# Mutating a minibinder against a bacterial SRPBCC protein

The starting design was a helical minibinder of 73 residues, and the model could not settle on how it sat against its target, a bacterial SRPBCC domain-containing protein. All structures and binding changes described here were computed, not observed in an experiment.

Target sequence: MLKVADQISINAPIHKIWDILTNPKFIKEWDDIPENNSGEFLRLNSVIEWEGHAKMVVTEFDELKTLKLNLFLPKAKLDPSEYDVSYQYTLTQNENIVLKFEIGDFSPLPNAEDYHESTIEWLETAKVKIKELAES

Starting binder: SAHELRREVRRKIEEIADEQKLFLRYLFFALYSGGMSDFRRALSSSPENAAKADRFFAENRELLEKFEAARAQ

A model of the two together, with the target as the first chain:
């Protein structure tokens, strides 16, 4: 099992954090999404596509609570039913807002260790950027 | 080691991604999902970038050959 889990505490209004997670204008500050996205906010069934190499589809969208995207790799030599790799972002109200990250499972993929290690490194940067944007 | 080799390859990809102004995750997806030929295609989206890609492969030939041999295991 190759998963990445982490969380951060953010001192910002929950709507601002949600905008940062769902508005491509903000998403491009913490994630490597294609420059020429439509500019539309993410919602259920939204697609982010890296030109035939990978795409992410919003498969769960519970406003101000949960954003989940599933990863599809059209050039992997696996049927999409053979893997279930998701990026899940969950907001909960405590004293501050807690943003939880749950990513994976990369185990079924060819080169799973490379995906796992690169995702750990990505999240260390992305989580800091999200917090900075929210608290600015 | 295999970890050191992968880390060095990632660093080189970061360098050319910055030079070409490409998204780093796009290059990782191309390499890890599509393999070396797909990765080269991703780096070669224009004549200018194709020249940079040719230089990258020439300069890192031994590293990339070791990487490919290791991942074929």
């Amino acid at each position: 099992m190759l998963k990445v889990a982490d969380q951060i505490s953010i001192n910002a209004p929950i709507h601002k954090i949600w905008d940062i997670l769902t508005n491509p204008k903000f998403i491009k500050e913490w994630d490597d999404i294609p420059e020429n996205n439509s500019g539309e906010f993410l919602r259920l069934n939204s697609v982010i596509e890296w030109e035939g190499h990978a795409k992410m589809v919003v498969t769960e969208f519970d406003e101000l609570k949960t954003l989940k995207l599933n990863l599809f790799l059209p050039k992997a030599k696996l049927d999409p039913s053979e893997y279930d790799v998701s990026y899940q972002y969950t907001l909960t109200q405590n004293e501050n807002i807690v943003l939880k990250f749950e990513i994976g499972d990369f185990s079924p993929l060819p080169n799973a260790e490379d995906y796992h290690e690169s995702t750990i490194e990505w999240l260390e940067t992305a989580k800091v950027k999200i917090k900075e944007l929210a608290e600015s | 080691s295999a970890h050191e080799l992968r880390r060095e390859v990632r660093r080189k990809i970061e360098e050319i991604a910055d030079e070409q102004k490409l998204f780093l995750r796009y290059l990782f997806f191309a390499l890890y999902s599509g393999g070396m030929s797909d990765f080269r295609r991703a780096l070669s989206s224009s004549p200018e970038n194709a020249a940079k890609a040719d230089r990258f492969f020439a300069e890192n030939r031994e590293l990339l050959e070791k990487f490919e041999a290791a991942r074929a295991q």

Each mutant was compared with the parent sequence, the best design up to that point.

## F29W, D38S and F39L

Together, F29W, D38S and F39L were expected to enhance affinity greatly, and the mutant became the parent sequence. The binder now had a defined pose, with Trp29 on helix 2 nestled against the target's Trp50, Ala54, Met56, Leu71, Leu73 and Tyr115. On helix 3, Ser38 only grazed the target and Leu39 made no lasting contact, so the large indole in that hydrophobic patch was the likeliest cause.

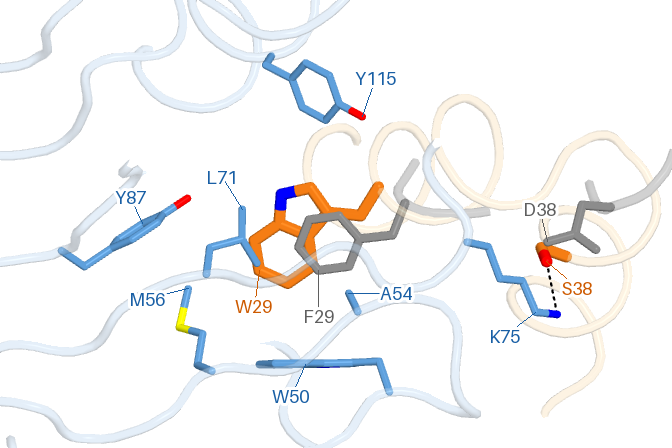
F29W and D38S near target Trp50, Met56, Leu71, Lys75 and Tyr115, with old side chains gray, new ones orange and target residues blue. The close-ups each come from a single predicted structure, whose polar contacts are dashed; the text counts only contacts that most of the models share.

## F23L, L24W and R41Y

With F23L, L24W and R41Y, predicted affinity fell sharply and the pose became uncertain. Phe23, in the loop before helix 2, had rested against the target's Asp31, Asp32, Trp122 and Thr125. Leu24 had touched target Ser118, where tryptophan may have been too bulky. Removing Arg41 from beside the target's positive Lys75 did not compensate.

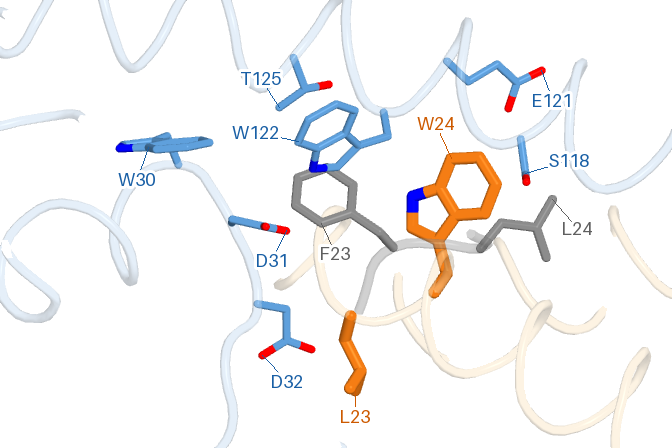
F23L and L24W with target Asp31, Asp32, Ser118, Trp122 and Thr125.

## R25W, Y32F and S33A

The R25W, Y32F and S33A mutant was predicted to bind far more weakly and could not be placed reliably. Each mutation stripped a polar group from helix 2. Arg25 had formed a salt bridge with target Asp31 and a hydrogen bond with Tyr87, while Tyr32 and Ser33 had hydrogen-bonded to the target's Asp114 and His53 backbone, respectively.

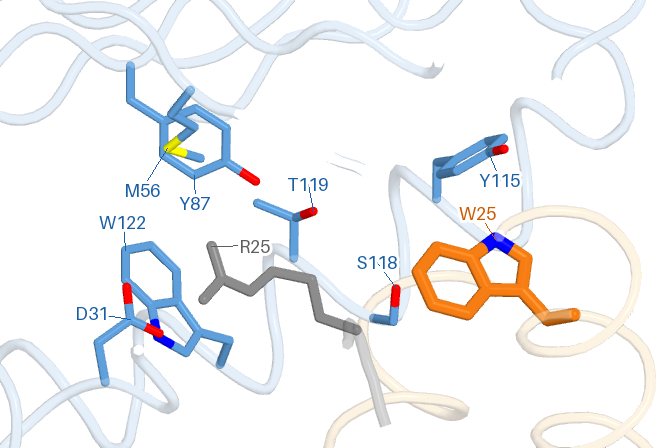
R25W, overlaid on the parent's pose, with target Asp31, Tyr87 and Trp122.

## R10Q and A30P

R10Q and A30P were expected to reduce affinity severely, leaving no dependable pose. Neutral glutamine could not replace the salt bridges from Arg10, on helix 1, to target Asp114 and Glu117. Proline may also have distorted helix 2 where Ala30 had met target His53.

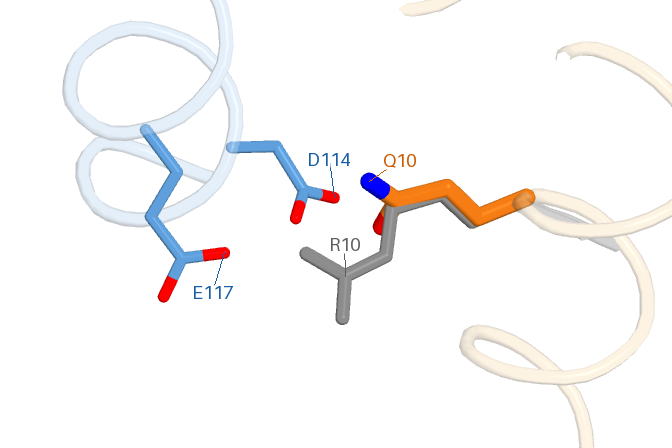
R10Q, overlaid on the parent's pose, with target Asp114 and Glu117.

## H3R and F28I

After H3R and F28I, predicted affinity rose, and both mutations were carried forward. Ile28 kept phenylalanine's contacts with target Asp114 and Ser118 and added Tyr115, while the binder's Phe23 gained target Trp30. The smaller, branched side chain may have fitted better against the target helix. Neither residue at position 3 engaged the target consistently.

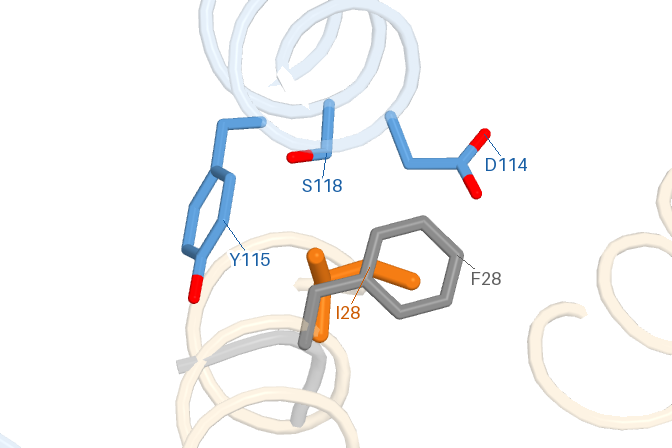
F28I with target Asp114, Tyr115 and Ser118.

## F23Y, R25E and S38D

Combining F23Y, R25E and S38D sent predicted affinity steeply down, and the pose was lost. Glu25 put a negative charge where arginine had paired with target Asp31, making repulsion a plausible cause. The mutant also added a hydroxyl to the binder's Phe23 ring and replaced Ser38, which had hydrogen-bonded to target Lys75.

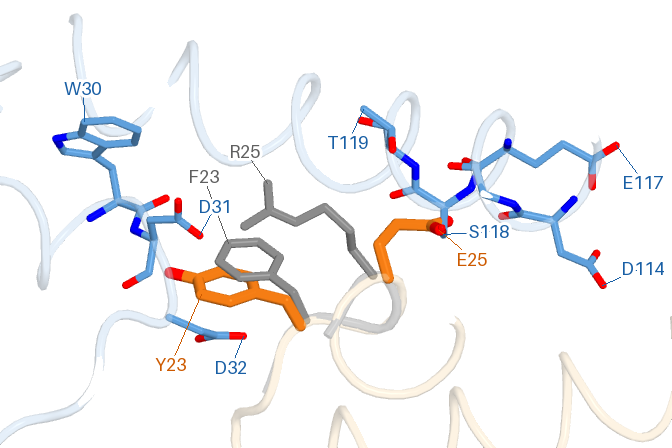
F23Y and R25E, overlaid on the parent's pose, with target Trp30, Asp31, Asp32 and Ser118.

## Y26K, R41E and F67K

The mutant carrying Y26K, R41E and F67K was predicted to bind much more weakly. Lys26 gained a salt bridge to target Asp32 but gave up the aromatic ring that had lain against Trp50 and His53. Glu41 ended up near the target's like-charged Glu51, and the binder's Phe23 lost its backbone hydrogen bond to Asp32. These costs apparently outweighed the gains, including a hydrogen bond from Lys67 on helix 4 to target Asn111.

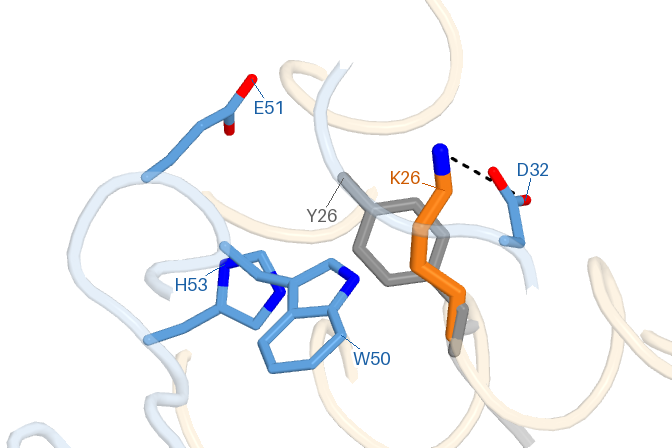
Y26K with target Asp32, Trp50, Glu51 and His53.

## L22V, F23L and I28N

L22V, F23L and I28N brought a large drop in predicted affinity. Polar Asn28 kept none of isoleucine's contacts with the target helix, a likely cost. In the loop, Val22 lost a faint contact, and Leu23 left the target's Trp30 and Trp122 for Ile33 and Pro34.

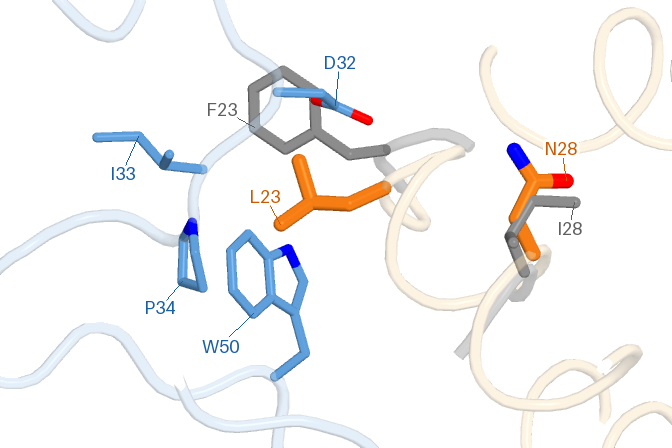
F23L and I28N, with the old binder overlaid on the new pose, near target Asp32, Ile33, Pro34 and Trp50.

## W29F and Y32M

W29F with Y32M was expected to reduce affinity substantially. Phe29 still touched much of the target's hydrophobic patch but no longer reached Trp50 or Met56. Met32, lacking tyrosine's hydroxyl, lost the hydrogen bond to target Asp114. Either loss could have loosened helix 2.

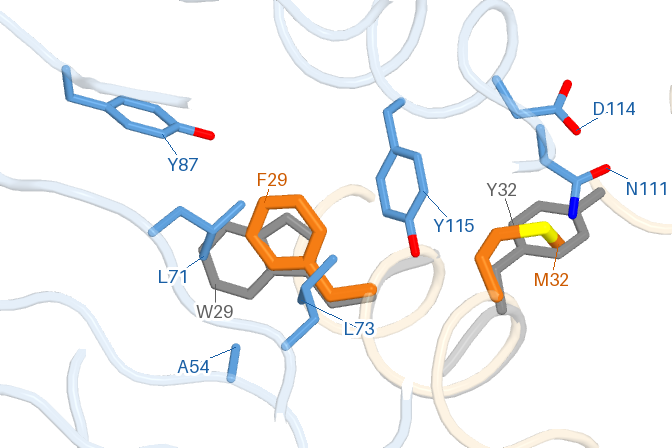
W29F and Y32M with target Ala54, Leu71, Leu73, Asp114 and Tyr115.

## R6N, F23M and W29Y

For R6N, F23M and W29Y, the prediction was much weaker binding. Tyr29 gained a hydrogen bond to target Tyr87 but missed Trp50 and Met56, suggesting that a polar tip could not replace the indole's breadth. Asn6 traded a salt bridge with target Asp114 for hydrogen bonds, and Met23 moved toward the target's Ile33, Pro34 and Trp50.

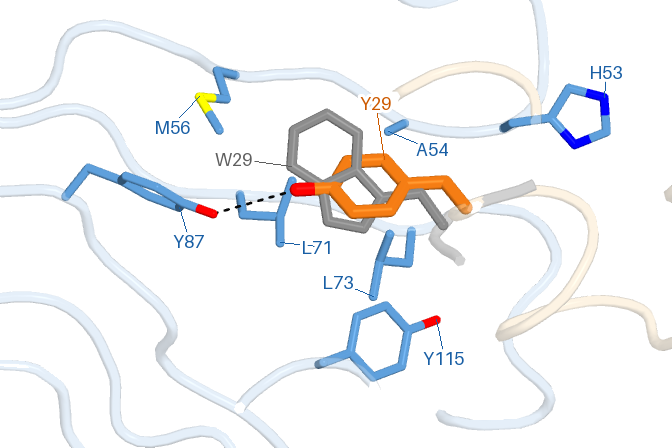
W29Y with target Met56, Leu71, Leu73, Tyr87 and Tyr115.

## F23S, W29F and R41S

Under F23S, W29F and R41S, predicted affinity fell a long way. Phe29 held only target Ala54 and Leu71, Ser23 touched only Asp32, hydrogen-bonding to its backbone, and Ser41 lost contact. Shrinking three side chains probably left too little buried surface, and the binder's Arg10 also lost its salt bridge to target Glu117.

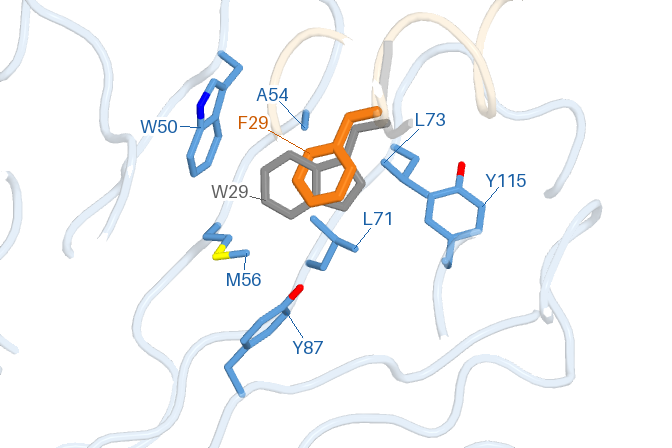
W29F with target Trp50, Ala54, Met56 and Leu71.

## D18E, F23N and W29F

The D18E, F23N and W29F mutant was also predicted to bind far more weakly. Position 18 on helix 1 stayed out of the interface. Asn23 retained only target Asp32, and Phe29 only Ala54, Leu71 and Tyr115, again pointing to lost hydrophobic packing.

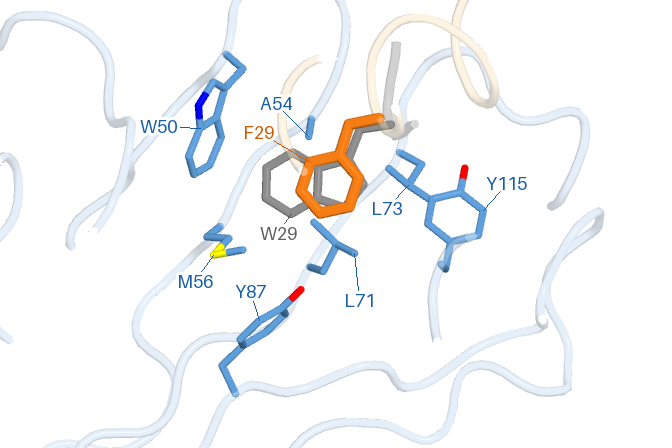
W29F with target Trp50, Ala54, Met56, Leu71 and Tyr115.

## F23Y, A30L and G34E

F23Y, A30L and G34E were expected to reduce affinity markedly. The binder shifted, with Tyr23 leaving the target's Trp122 for Ile33, Pro34 and Trp50 and hydrogen-bonding to the Glu35 backbone. Leu30 still met target His53, and Glu34 hydrogen-bonded to it. The new contacts did not explain the decline, though extra bulk at two small helix 2 positions may have displaced the binder.

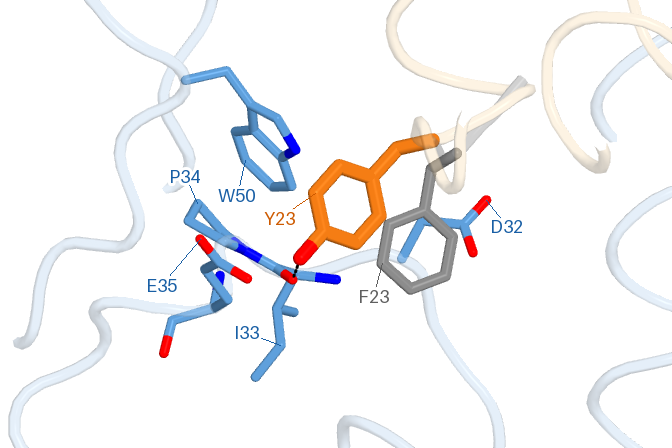
F23Y, with the old binder overlaid on the new pose, near target Asp32, Pro34, Glu35 and Trp50.

## E14M and R25V

With E14M and R25V, predicted affinity plunged and no clear pose remained. Replacing Glu14 on helix 1 removed a like charge near target Glu121, which should have been favorable. That left Val25 as the likelier problem, being short and unable to bond with the target's Asp31 or Tyr87.

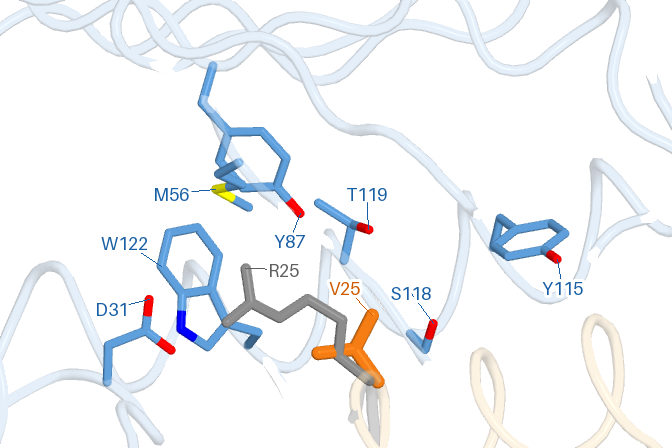
R25V, overlaid on the parent's pose, with target Asp31, Tyr87 and Trp122.

## L24V, R25E and I28R

L24V, R25E and I28R gave a mutant predicted to bind much more weakly, with its placement unresolved. Glu25 again reversed the charge that had paired with target Asp31. Shorter Val24 and long, charged Arg28 may also have spoiled the fit around target Ser118.

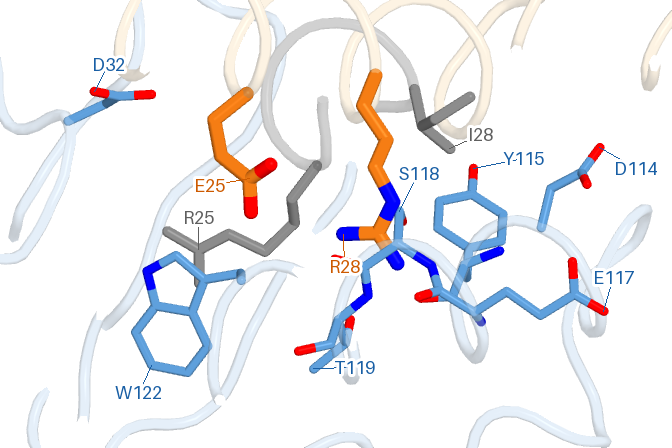
R25E and I28R, overlaid on the parent's pose, with target Asp114, Tyr115, Ser118 and Trp122.

## R3N, R25I and W29L

R3N, R25I and W29L were expected to reduce affinity drastically, and the model again failed to seat the binder. Arg3 had made no lasting contact, so the loss more likely came from helix 2. Ile25 could not form arginine's salt bridge, and Leu29 offered much less hydrophobic surface than tryptophan.

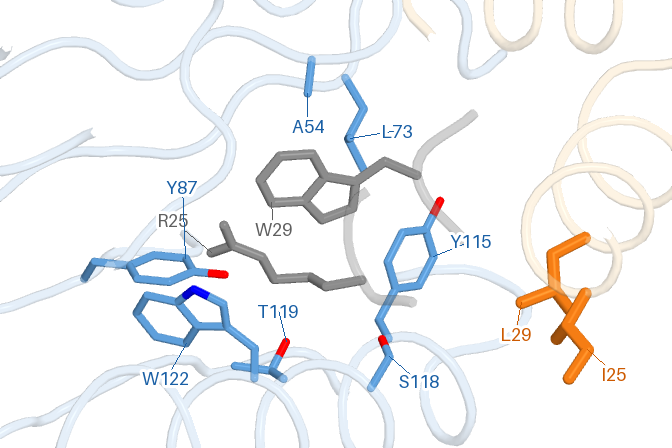
W29L and R25I, overlaid on the parent's pose, with target Ala54, Leu73, Tyr87, Tyr115 and Trp122.

## G34L and A42Q

Predicted affinity for the G34L and A42Q mutant fell considerably. Gln42 on helix 3 gained a hydrogen bond to target His53, while Leu34 found no partner. The binder's Ser33 lost its hydrogen bond to the His53 backbone, and Trp29 lost target Leu73, suggesting that the larger side chains had nudged helix 2 out of place.

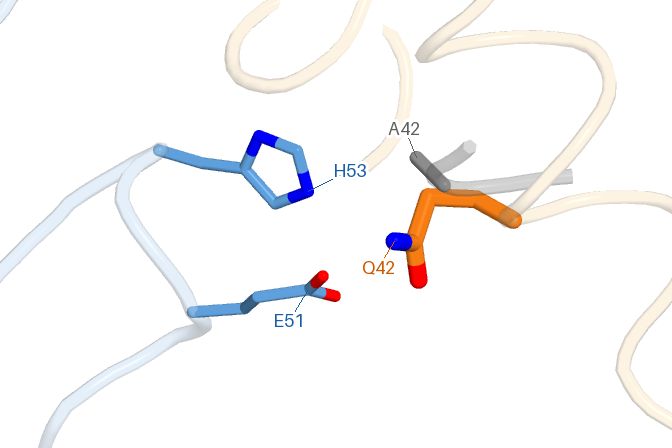
A42Q with target Glu51 and His53.

## F23P, Y32Q and R41E

The F23P, Y32Q and R41E mutant was predicted to bind more tightly and became the parent sequence. Gln32 hydrogen-bonded to the target's Asp114, Tyr115 and Ser118, where tyrosine had bonded only to Asp114. Glu41 turned a like-charge encounter with target Lys75 into a salt bridge.

Pro23 lay against the target's Asp32, Ile33, Pro34 and Trp50. Methionine and tyrosine had reached the same residues in poorer mutants, so proline's rigidity may have mattered. R41E had also appeared in a poorer mutant, and no single mutation could be credited.

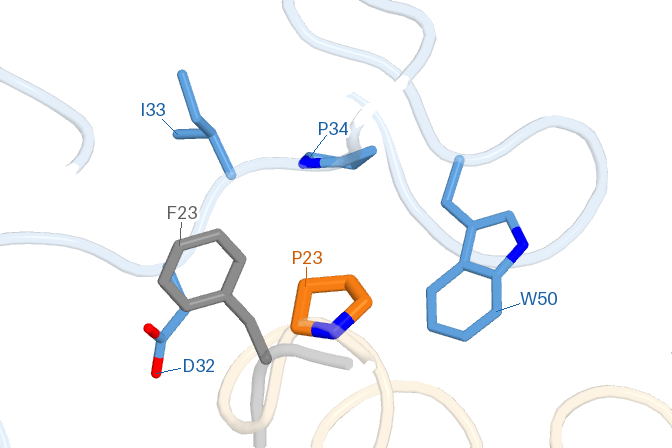
F23P, with the old binder overlaid on the new pose, near target Asp32, Ile33, Pro34 and Trp50.

## E41R, A42R and F67S

E41R, A42R and F67S were expected to reduce affinity. Arg41 replaced the salt bridge to target Lys75 with a probably repulsive pairing. Arg42 kept target His53 but lost Trp50, and the binder's Leu22 and Pro23 shed contacts too. Ser67 gave up only a glancing touch on target Asp114.

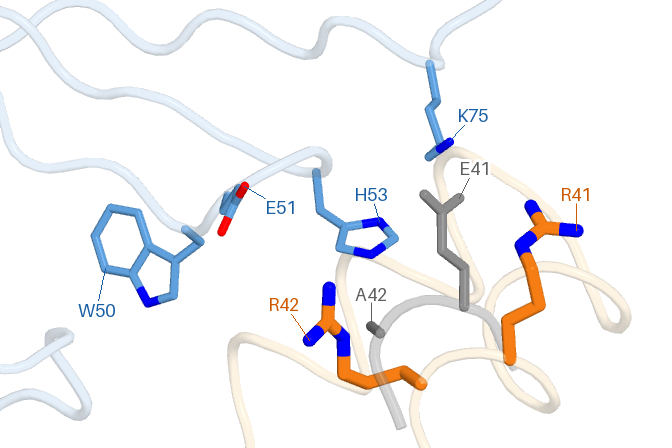
A42R and E41R with target Trp50, Glu51, His53 and Lys75.

## The final design

The best design carried F29W, D38S, F39L, H3R, F28I, F23P, Y32Q and R41E. It had a confidently modelled interface and was predicted to bind far more tightly than the start.

Final binder: SARELRREVRRKIEEIADEQKLPLRYLIWALQSGGMSSLREALSSSPENAAKADRFFAENRELLEKFEAARAQ

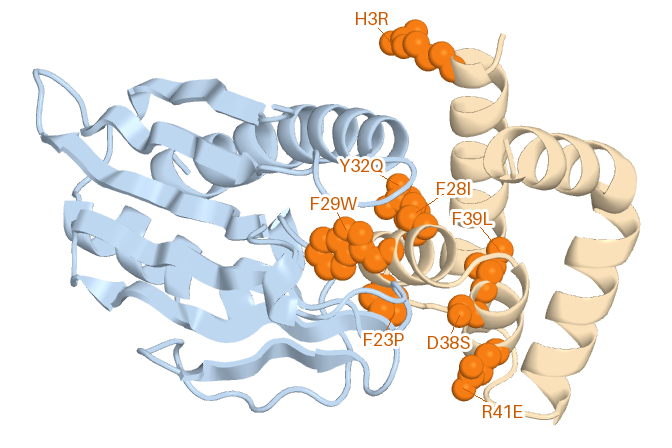
The final complex, with the target pale blue, the binder pale orange and side chains that differ from the start as orange spheres.

## What this target wants from a binder

The predictions favored a helix anchored by two binder residues: Trp29 against the target's Ala54, Met56, Leu71, Leu73, Tyr87 and Tyr115, and Arg25 bonded to its Asp31 and Tyr87. Every mutant that replaced either was predicted to bind far more weakly, although each carried other mutations too.

Around that core, they favored matched charges, with binder Arg6 and Arg10 facing the target's acidic Asp114, Glu117 and Glu121, and binder Glu41 facing its Lys75. Gln32 supplied hydrogen bonds to the target helix, while the binder's Leu22, Pro23, Tyr26 and Leu27 covered target Trp50 with nonpolar surface.

The changes to avoid, by these predictions, were a smaller side chain at binder position 29, loss of the positive charge at 25, a polar residue at 28, and added bulk at 30, 34 or 42. A new hydrogen bond or salt bridge rarely appeared to pay for disturbed packing.